Q: How does a small helical binder grip a surface where greasy side chains lie among charged ones? That is the problem posed by a DUF1311 domain-containing protein from Sinirhodobacter populi, and by a two-helix, 74-residue minibinder against it.

The target, possibly one domain of the protein: MERLRWPDCPPAPDPVESCLAQIDRACREIAFCELADVIAGSRITALRKALSHCREEERRDTGAGDLDSRTVEAELASLEQTLPLEQAYRADQRDLAIARLTEAQNRLRGGCTAEAEMNETLKSRVRAALTISAAEMVAISRDRAVARVAQIW

The starting binder: MSSKDFKIQLKLYKILEKTFKNARMLWRLREEREENGEEDEEINELIDSAIDSAMSQARIIFKLLEKLQKRIDE

Folding the sequences together gives this model.
Amino acid sequence: MERLRWPDCPPAPDPVESCLAQIDRACREIAFCELADVIAGSRITALRKALSHCREEERRDTGAGDLDSRTVEAELASLEQTLPLEQAYRADQRDLAIARLTEAQNRLRGGCTAEAEMNETLKSRVRAALTISAAEMVAISRDRAVARVAQIW
Amino acid sequence: MSSKDFKIQLKLYKILEKTFKNARMLWRLREEREENGEEDEEINELIDSAIDSAMSQARIIFKLLEKLQKRIDE
């Protein structure tokens, strides 16, 4: 089982490890927001296809459908009513996480003056953290968004 | 394509949404504990394990939905 990626910090917070943890948390929040949007979009598409299918079966009077178009229509209407507010909330969360990512990267960049004292593993983690692009994370397709969330967790 | 496949798909989306919400709630709890300086490592590790388990379930459900969607689309 892969652990949540909290840094292993000693009792006193290391400024570098603190920045790396903040970057990791921001990336996870961005990925959550993107995945939530993918899930909602895919579910609406599935409900619309199911509704069209149910109505066609009912028109043909093939009768024995297990799925009632009125039930599907009610679920779709409910989701379409709430989704814009949820999307607006997630957009605000995403913007905040991007700001936190940028802030933590700036602090990490400004704190790397002692880079020669870091071991090669920590240097590699710092370089990777500084190269993260929020724009690339936001531009993920549905399949890529799922893969990125799986990579983080 | 039968109504049963659509019913399964819609149920799986509901389960996925609940699983994902549970993972987010656990993650928020973990963040609050860190902000409050709560350092019980055993509790923190259990919360982390619960998050990992929920996300593993979500990944499996996504794969099921992907396979089911391909079958529906043909």

A: It has to cover the nonpolar patches while giving nearby charges partners or access to water. Binder helix 1 runs along the target's Phe32, Leu35, Ile39 and Ala46, with the target's Arg25, Glu29 and Arg43 alongside, and helix 2 lies by the target's C-terminus. Nothing here is measured in a lab: the structures are computed, and each effect is judged from a prediction of the interface.

Q: Call the best binder so far the template, and compare each mutant with it. What does Arg59Asp, in helix 2, do?

A: It is predicted to bind better, and becomes the template. The arginine rested against the target's Ala150, whereas the aspartate forms a salt bridge with the target's Arg148. An acid plausibly suits that positive neighbor, though the pose also shifts, bringing a hydrogen bond from binder Tyr13 to target Ser42, so the bridge may not be the whole cause.

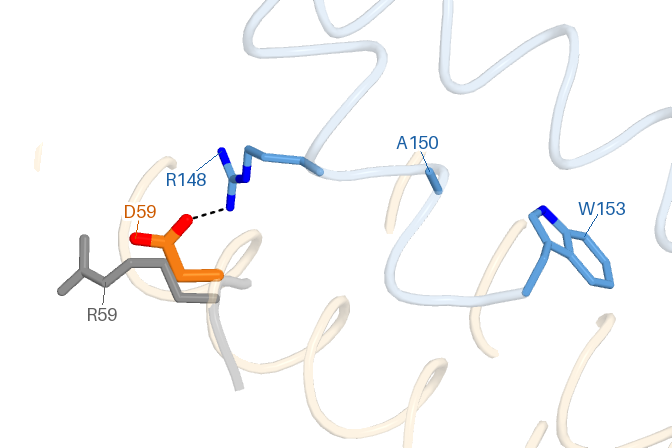
Arg59Asp near Arg148, Ala150 and Trp153, with the old side chain gray, the new one orange and target residues blue. Here and below, any dashes link polar atoms that lie close in one sampled model; a bond that most other predictions lack is treated as absent in the text.

Q: And Glu35Gln, in helix 1?

A: Predicted binding is about the same, so the template stays. The glutamate paired with the target's Arg100, and the neutral amide finds no steady partner. That bridge seems dispensable, as exposed ion pairs often are when water competes for both charges.

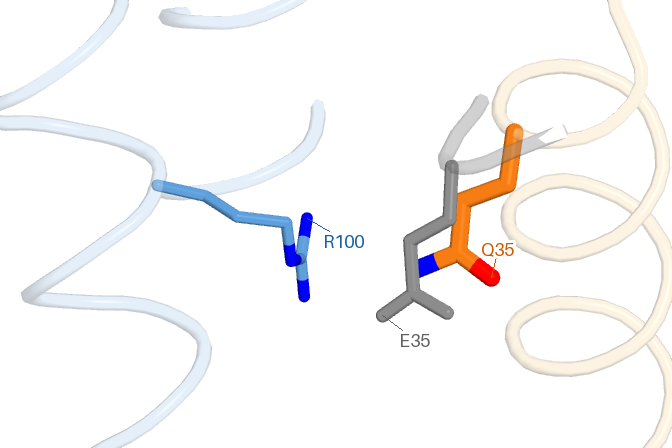
Glu35Gln with the target's Arg100.

Q: What about Leu16Arg/Ala23Ser/Phe62His, across both helices?

A: This mutant is predicted to bind far worse and is dropped. Binder Leu16 and Phe62 both touched the target's Ile39, and neither replacement does. Arg16 hydrogen-bonds to target Ser42 and His62 to the backbone of target Arg148, while Ser23 only grazes target Phe32, where the alanine packed. Polar bonds probably fail to repay the lost nonpolar packing, but no one substitution can be blamed.

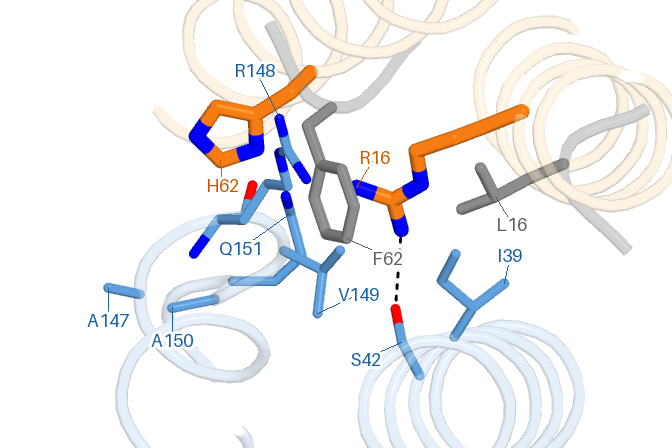
Phe62His and Leu16Arg, with target residues including Ile39, Ser42, Arg148 and Val149.

Q: How does Leu16Ile fare?

A: The prediction hardly moves, and leucine stays. Isoleucine, which branches closer to the backbone, only brushes the target's Ile39. Close packing from this position appears unnecessary, at least while the side chain remains nonpolar.

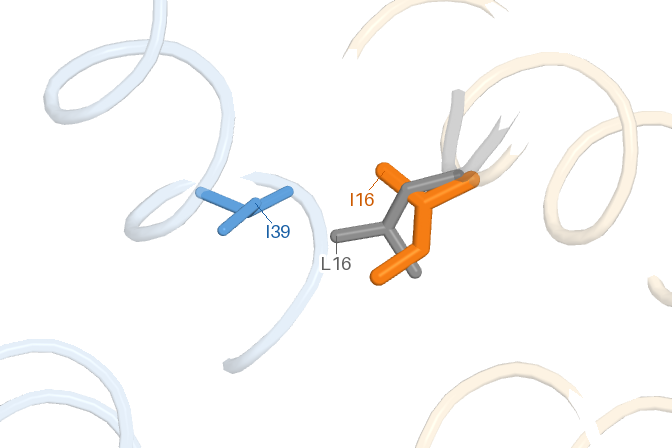
Leu16Ile beside the target's Ile39.

Q: And Glu66Val, late in helix 2?

A: It is predicted to bind about as well, and is not kept. Valine settles against the target's Gln151 and Ile152, which the glutamate hardly reached. The added contact brings no evident benefit.

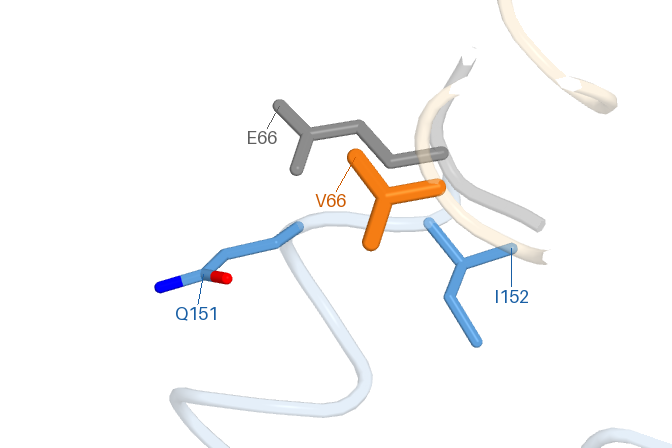
Glu66Val with the target's Gln151 and Ile152.

Q: What happens with Phe20His, midway along helix 1?

A: The mutant is predicted to bind better and takes over as the template. Phenylalanine lay against the target's Phe32, Leu35, Ala36 and Ile39. Histidine keeps all but Ile39, which binder Glu17 now touches, and binder Lys14 comes to rest on target Arg43. A smaller side chain may let the helix seat more comfortably, but the contacts alone do not explain the gain.

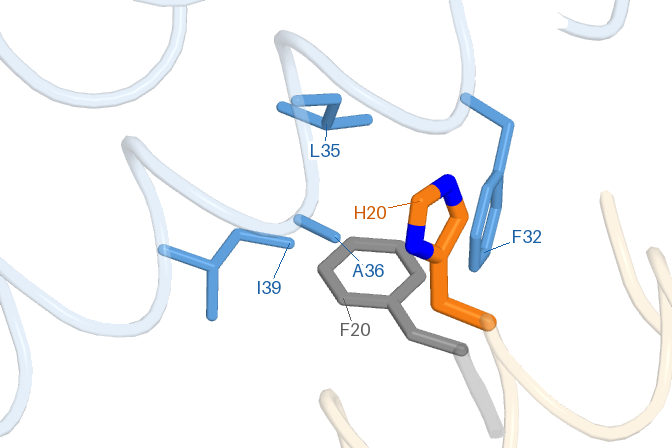
Phe20His among the target's Phe32, Leu35, Ala36 and Ile39.

Q: What is the effect of Glu17Asp/Asp59Ser/Glu66Arg?

A: Binding is predicted to be worse, so the template holds. Binder Glu17 lay on the target's Ile39 and formed a salt bridge with its Arg43, and aspartate, a carbon shorter, scarcely reaches either. Ser59 removes an acid that by now only skimmed target Arg148, and Arg66 trades target Ile152 for a bridge to target Asp143. Lost reach at 17 is a reasonable suspect, though three substitutions and a shifted pose leave the cause open.

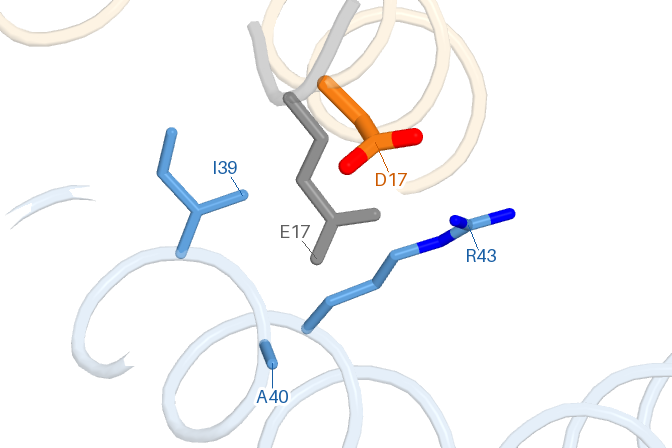
Glu17Asp near the target's Ile39, Ala40 and Arg43.

Q: And Glu31Ser, toward the end of helix 1?

A: There is no real change in predicted binding, and the template keeps its glutamate. Serine still touches the target's Arg25 but cannot form the salt bridge. Binder Glu35 pairs with that arginine instead, which may cover the loss.

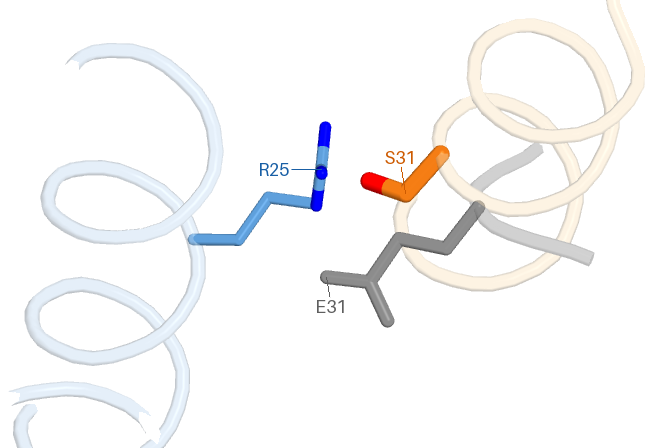
Glu31Ser beside the target's Arg25.

Q: How about Tyr13His/Glu39Arg/Phe62Glu?

A: It is predicted to bind far worse and goes no further. Binder His13 keeps the tyrosine's packing but loses its hydrogen bond to target Ser42, and Arg39, in the binder's loop, lets go of target Pro10. Glu62 gains a salt bridge with target Arg148 but gives up the target's Ile39, Val149 and Ile152. Both mutants with a polar residue at 62 fare badly, suggesting that this patch needs nonpolar cover, though neither isolates that position.

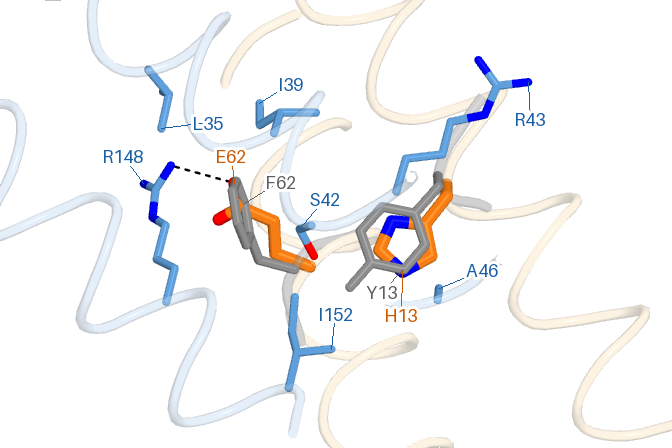
Tyr13His and Phe62Glu, with target residues including Ile39, Ser42, Arg148 and Ile152.

Q: What does Phe6Tyr do, early in helix 1?

A: Predicted binding stays level, so phenylalanine remains. Either ring lies against the target's Lys49, Ala50 and His53, and the added hydroxyl picks up no hydrogen bond.

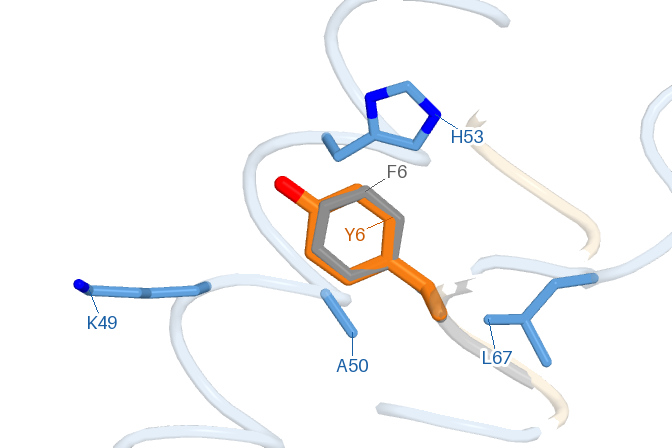
Phe6Tyr against the target's Lys49, Ala50 and His53.

Q: And Leu10Arg, a turn further on?

A: This one is predicted to bind much like the template, and is not adopted. Leucine packed against the target's Ala46, Leu47 and Ala50. Arginine keeps Leu47, extends to the target's Leu67 and Val72, and forms a salt bridge with its Glu75. Its long carbon stem may stand in for leucine while its charged tip finds a partner.

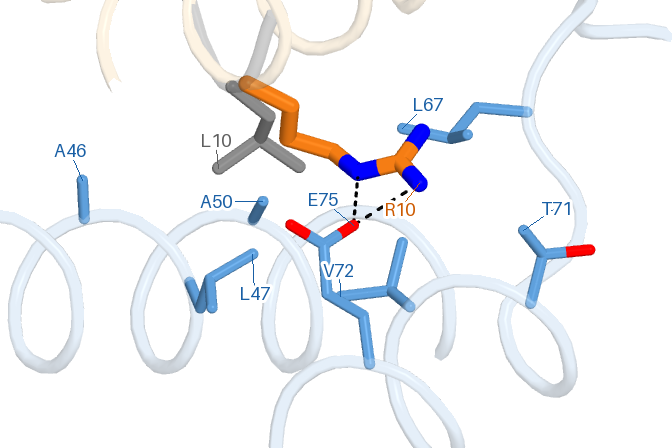
Leu10Arg, with target residues including Ala46, Leu47, Val72 and Glu75.

Q: What comes of His20Val?

A: The predicted binding is about equal, and histidine stays. Valine retains only the target's Leu35, losing its Phe32 and Ala36. A ring therefore seems unnecessary here, which fits the idea that the earlier gain came from shedding phenylalanine's bulk.

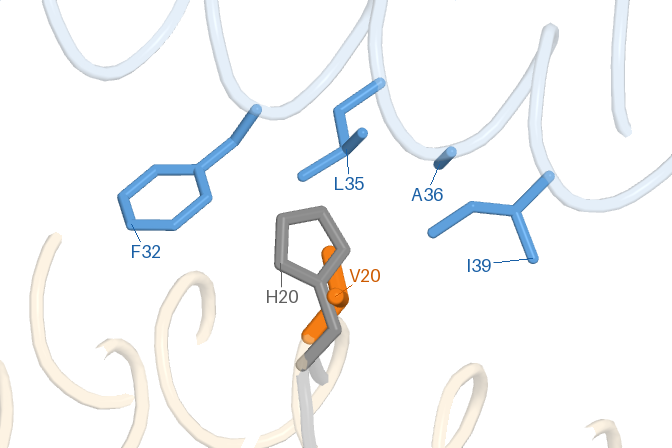
His20Val among the target's Phe32, Leu35, Ala36 and Ile39.

Q: And Phe6Tyr/Arg28Lys/Glu31Ser together?

A: Again the prediction shows no clear difference, and the template stands. Binder Arg28 had a salt bridge with target Glu29 and a hydrogen bond with target Gln93, while lysine is only marginally in contact with either. Tyr6 stays on the target's Ala50 and His53, and Ser31 loses the bridge to target Arg25. These polar links look expendable, although the arginine's departure from the like-charged target Arg100 could offset their loss.

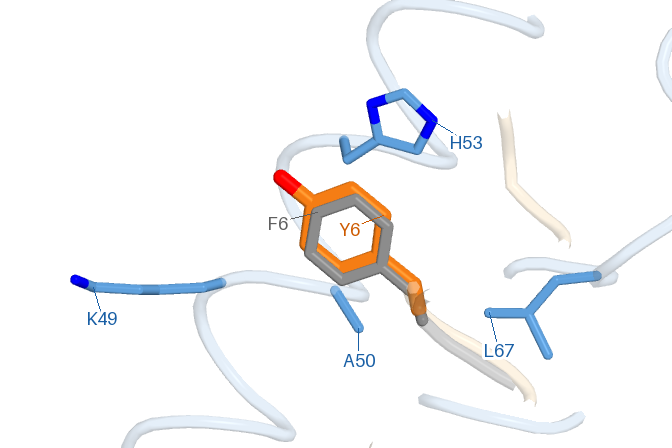
Phe6Tyr with the target's Lys49, Ala50, His53 and Leu67.

Q: How does Tyr13Gln/Glu31Trp/Glu66Leu compare?

A: It is predicted to bind worse and is set aside. Binder Gln13 preserves the hydrogen bond to target Ser42 and touches the same residues, but has no ring. Trp31 swaps the bridge with target Arg25 for packing on it and on target Arg100, and Leu66 makes only glancing contact with target Ile152. Since other single substitutions at 31 and 66 are tolerated, the lost ring may matter, but this mutant cannot establish that.

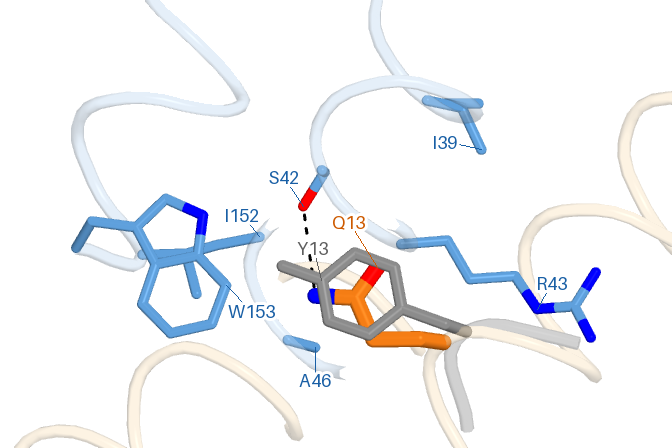
Tyr13Gln, with target residues including Ser42, Arg43 and Ala46.

Q: What about Leu65Trp, in helix 2?

A: Predicted binding is far worse, and leucine is retained. It packs against the target's Ile152, whereas the mutant cannot be placed on the target with any confidence, so its contacts are unknown. The large indole may simply not fit where helix 2 meets the target.

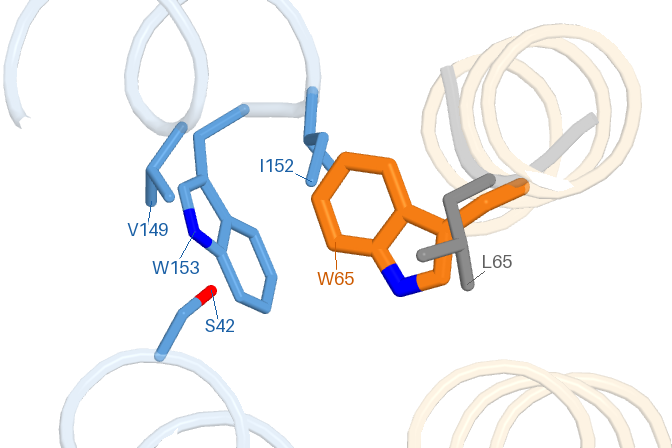
Leu65Trp laid onto the earlier design's pose, near the target's Ser42, Val149, Ile152 and Trp153.

Q: And Phe6Tyr/Tyr13Phe/Asn36Leu?

A: The mutant is predicted to bind comparably, leaving the template as it is. Binder Phe13 cannot hydrogen-bond to target Ser42, but keeps the tyrosine's packing and adds the target's Ile152 and Trp153. Tyr6 matches the old ring's contacts, and neither residue at binder position 36 steadily touches the target.

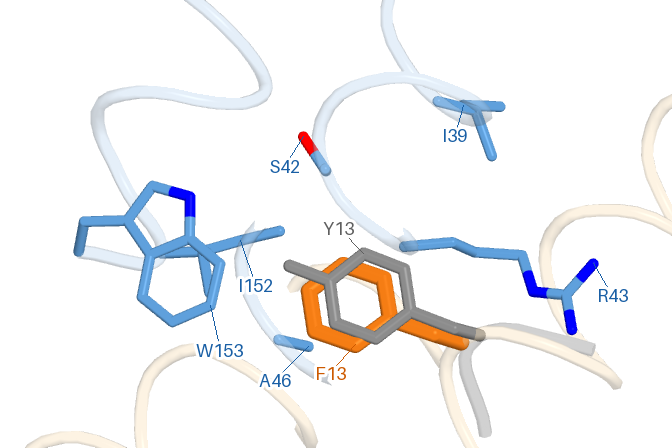
Tyr13Phe, with target residues including Ser42, Ala46, Ile152 and Trp153.

Q: What do the predictions say of Ser2Lys/Arg24Tyr/Glu31Ser?

A: It is predicted to bind better, and all three substitutions enter the template. Binder Lys2 rests on the target's His53, which serine only grazed. Tyr24 replaces the arginine's salt bridge to target Glu29 with a hydrogen bond, and packs on both that residue and target Phe32, a mixed spot that should suit a ring with a polar tip. Ser31 has little contact with target Arg25. That substitution was neutral alone, which points toward the other two without separating them.

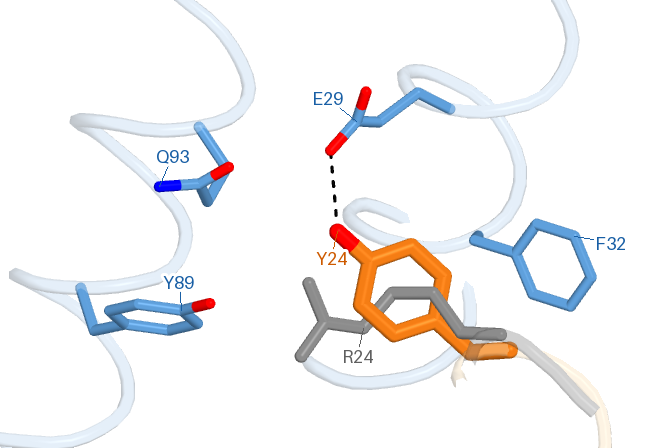
Arg24Tyr with the target's Glu29, Phe32, Tyr89 and Gln93.

Q: And Leu68Val, in helix 2?

A: Predicted binding is essentially unchanged, so leucine stays. Neither side chain has a lasting contact with the target, and binder Glu66 slips off target Ile152 at no apparent cost.

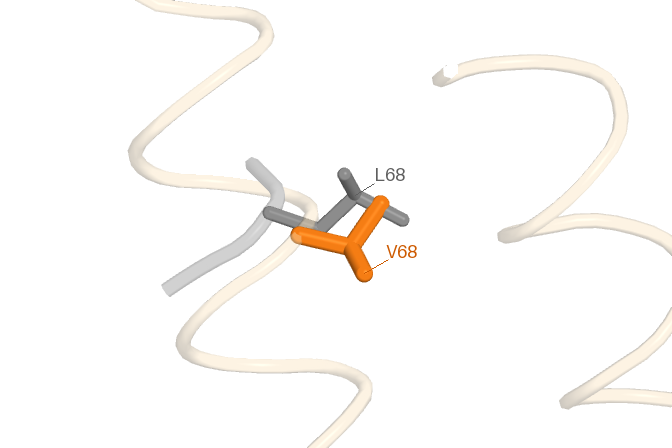
Leu68Val, with no target residue close enough to be drawn.

Q: What does Tyr13Phe do by itself?

A: It is predicted to bind about the same, and tyrosine is kept. As before, the hydrogen bond to target Ser42 goes, while the ring holds the target's Ser42, Arg43 and Ala46 and reaches its Ile152 and Trp153. The hydroxyl appears optional, perhaps because the extra packing compensates.

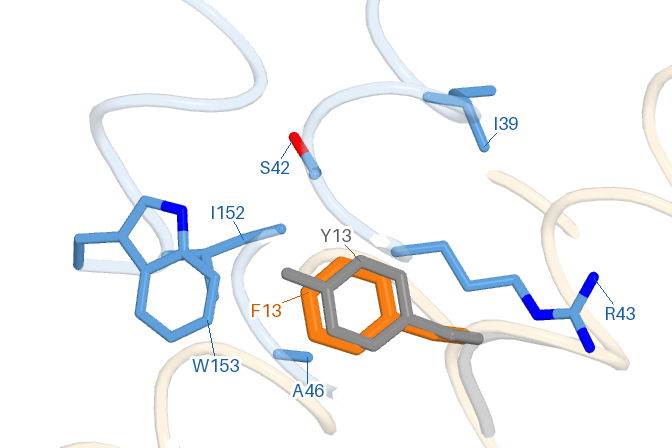
Tyr13Phe among the target's Ile39, Ser42, Arg43, Ala46, Ile152 and Trp153.

Q: Which design is best overall?

A: The template carrying Ser2Lys/Phe20His/Arg24Tyr/Glu31Ser/Arg59Asp. It is predicted to bind far better than the starting binder, and its interface is modelled with confidence.

Its sequence: MKSKDFKIQLKLYKILEKTHKNAYMLWRLRSEREENGEEDEEINELIDSAIDSAMSQADIIFKLLEKLQKRIDE

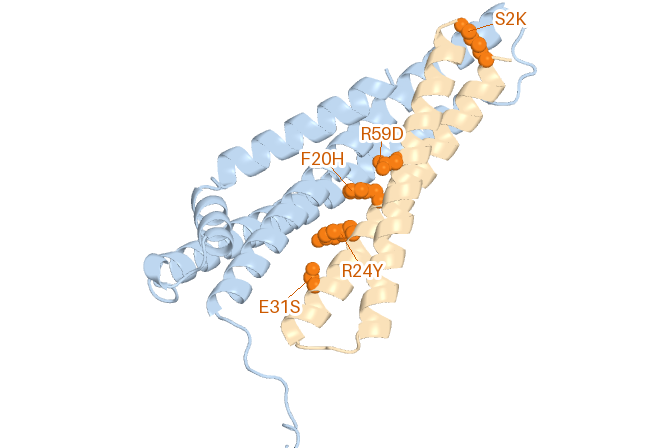
The whole final complex, with the target pale blue, the binder pale orange and side chains that differ from the start as orange spheres.

Q: So what does this target want from a binder?

A: The predictions favor a long helix 1 with rings at binder positions 6 and 13, phenylalanine or tyrosine alike, against the target's His53 and Ala46 respectively. Position 10 takes leucine or arginine, 16 leucine or isoleucine, and 20 does better with something smaller than phenylalanine. Around the target's Phe32 and Glu29, the favored binder has Tyr24, which arrives together with Lys2, and Trp27, which is never varied.

On helix 2, they favor the binder's Phe62 and Leu65 over the target's nonpolar patch around Ile152, and aspartate over arginine at 59, near target Arg148. Binder Glu17, reaching target Arg43, also looks worth keeping, while the salt bridges from binder positions 31 and 35 can each be spared.

The clearest thing to avoid is tryptophan at 65. Polar residues at 62, a shorter acid at 17 and glutamine or histidine at 13 are also suspect, though that evidence comes only from combined substitutions. In these predictions, a new salt bridge is no guarantee of a gain, especially when nonpolar packing is given up for it.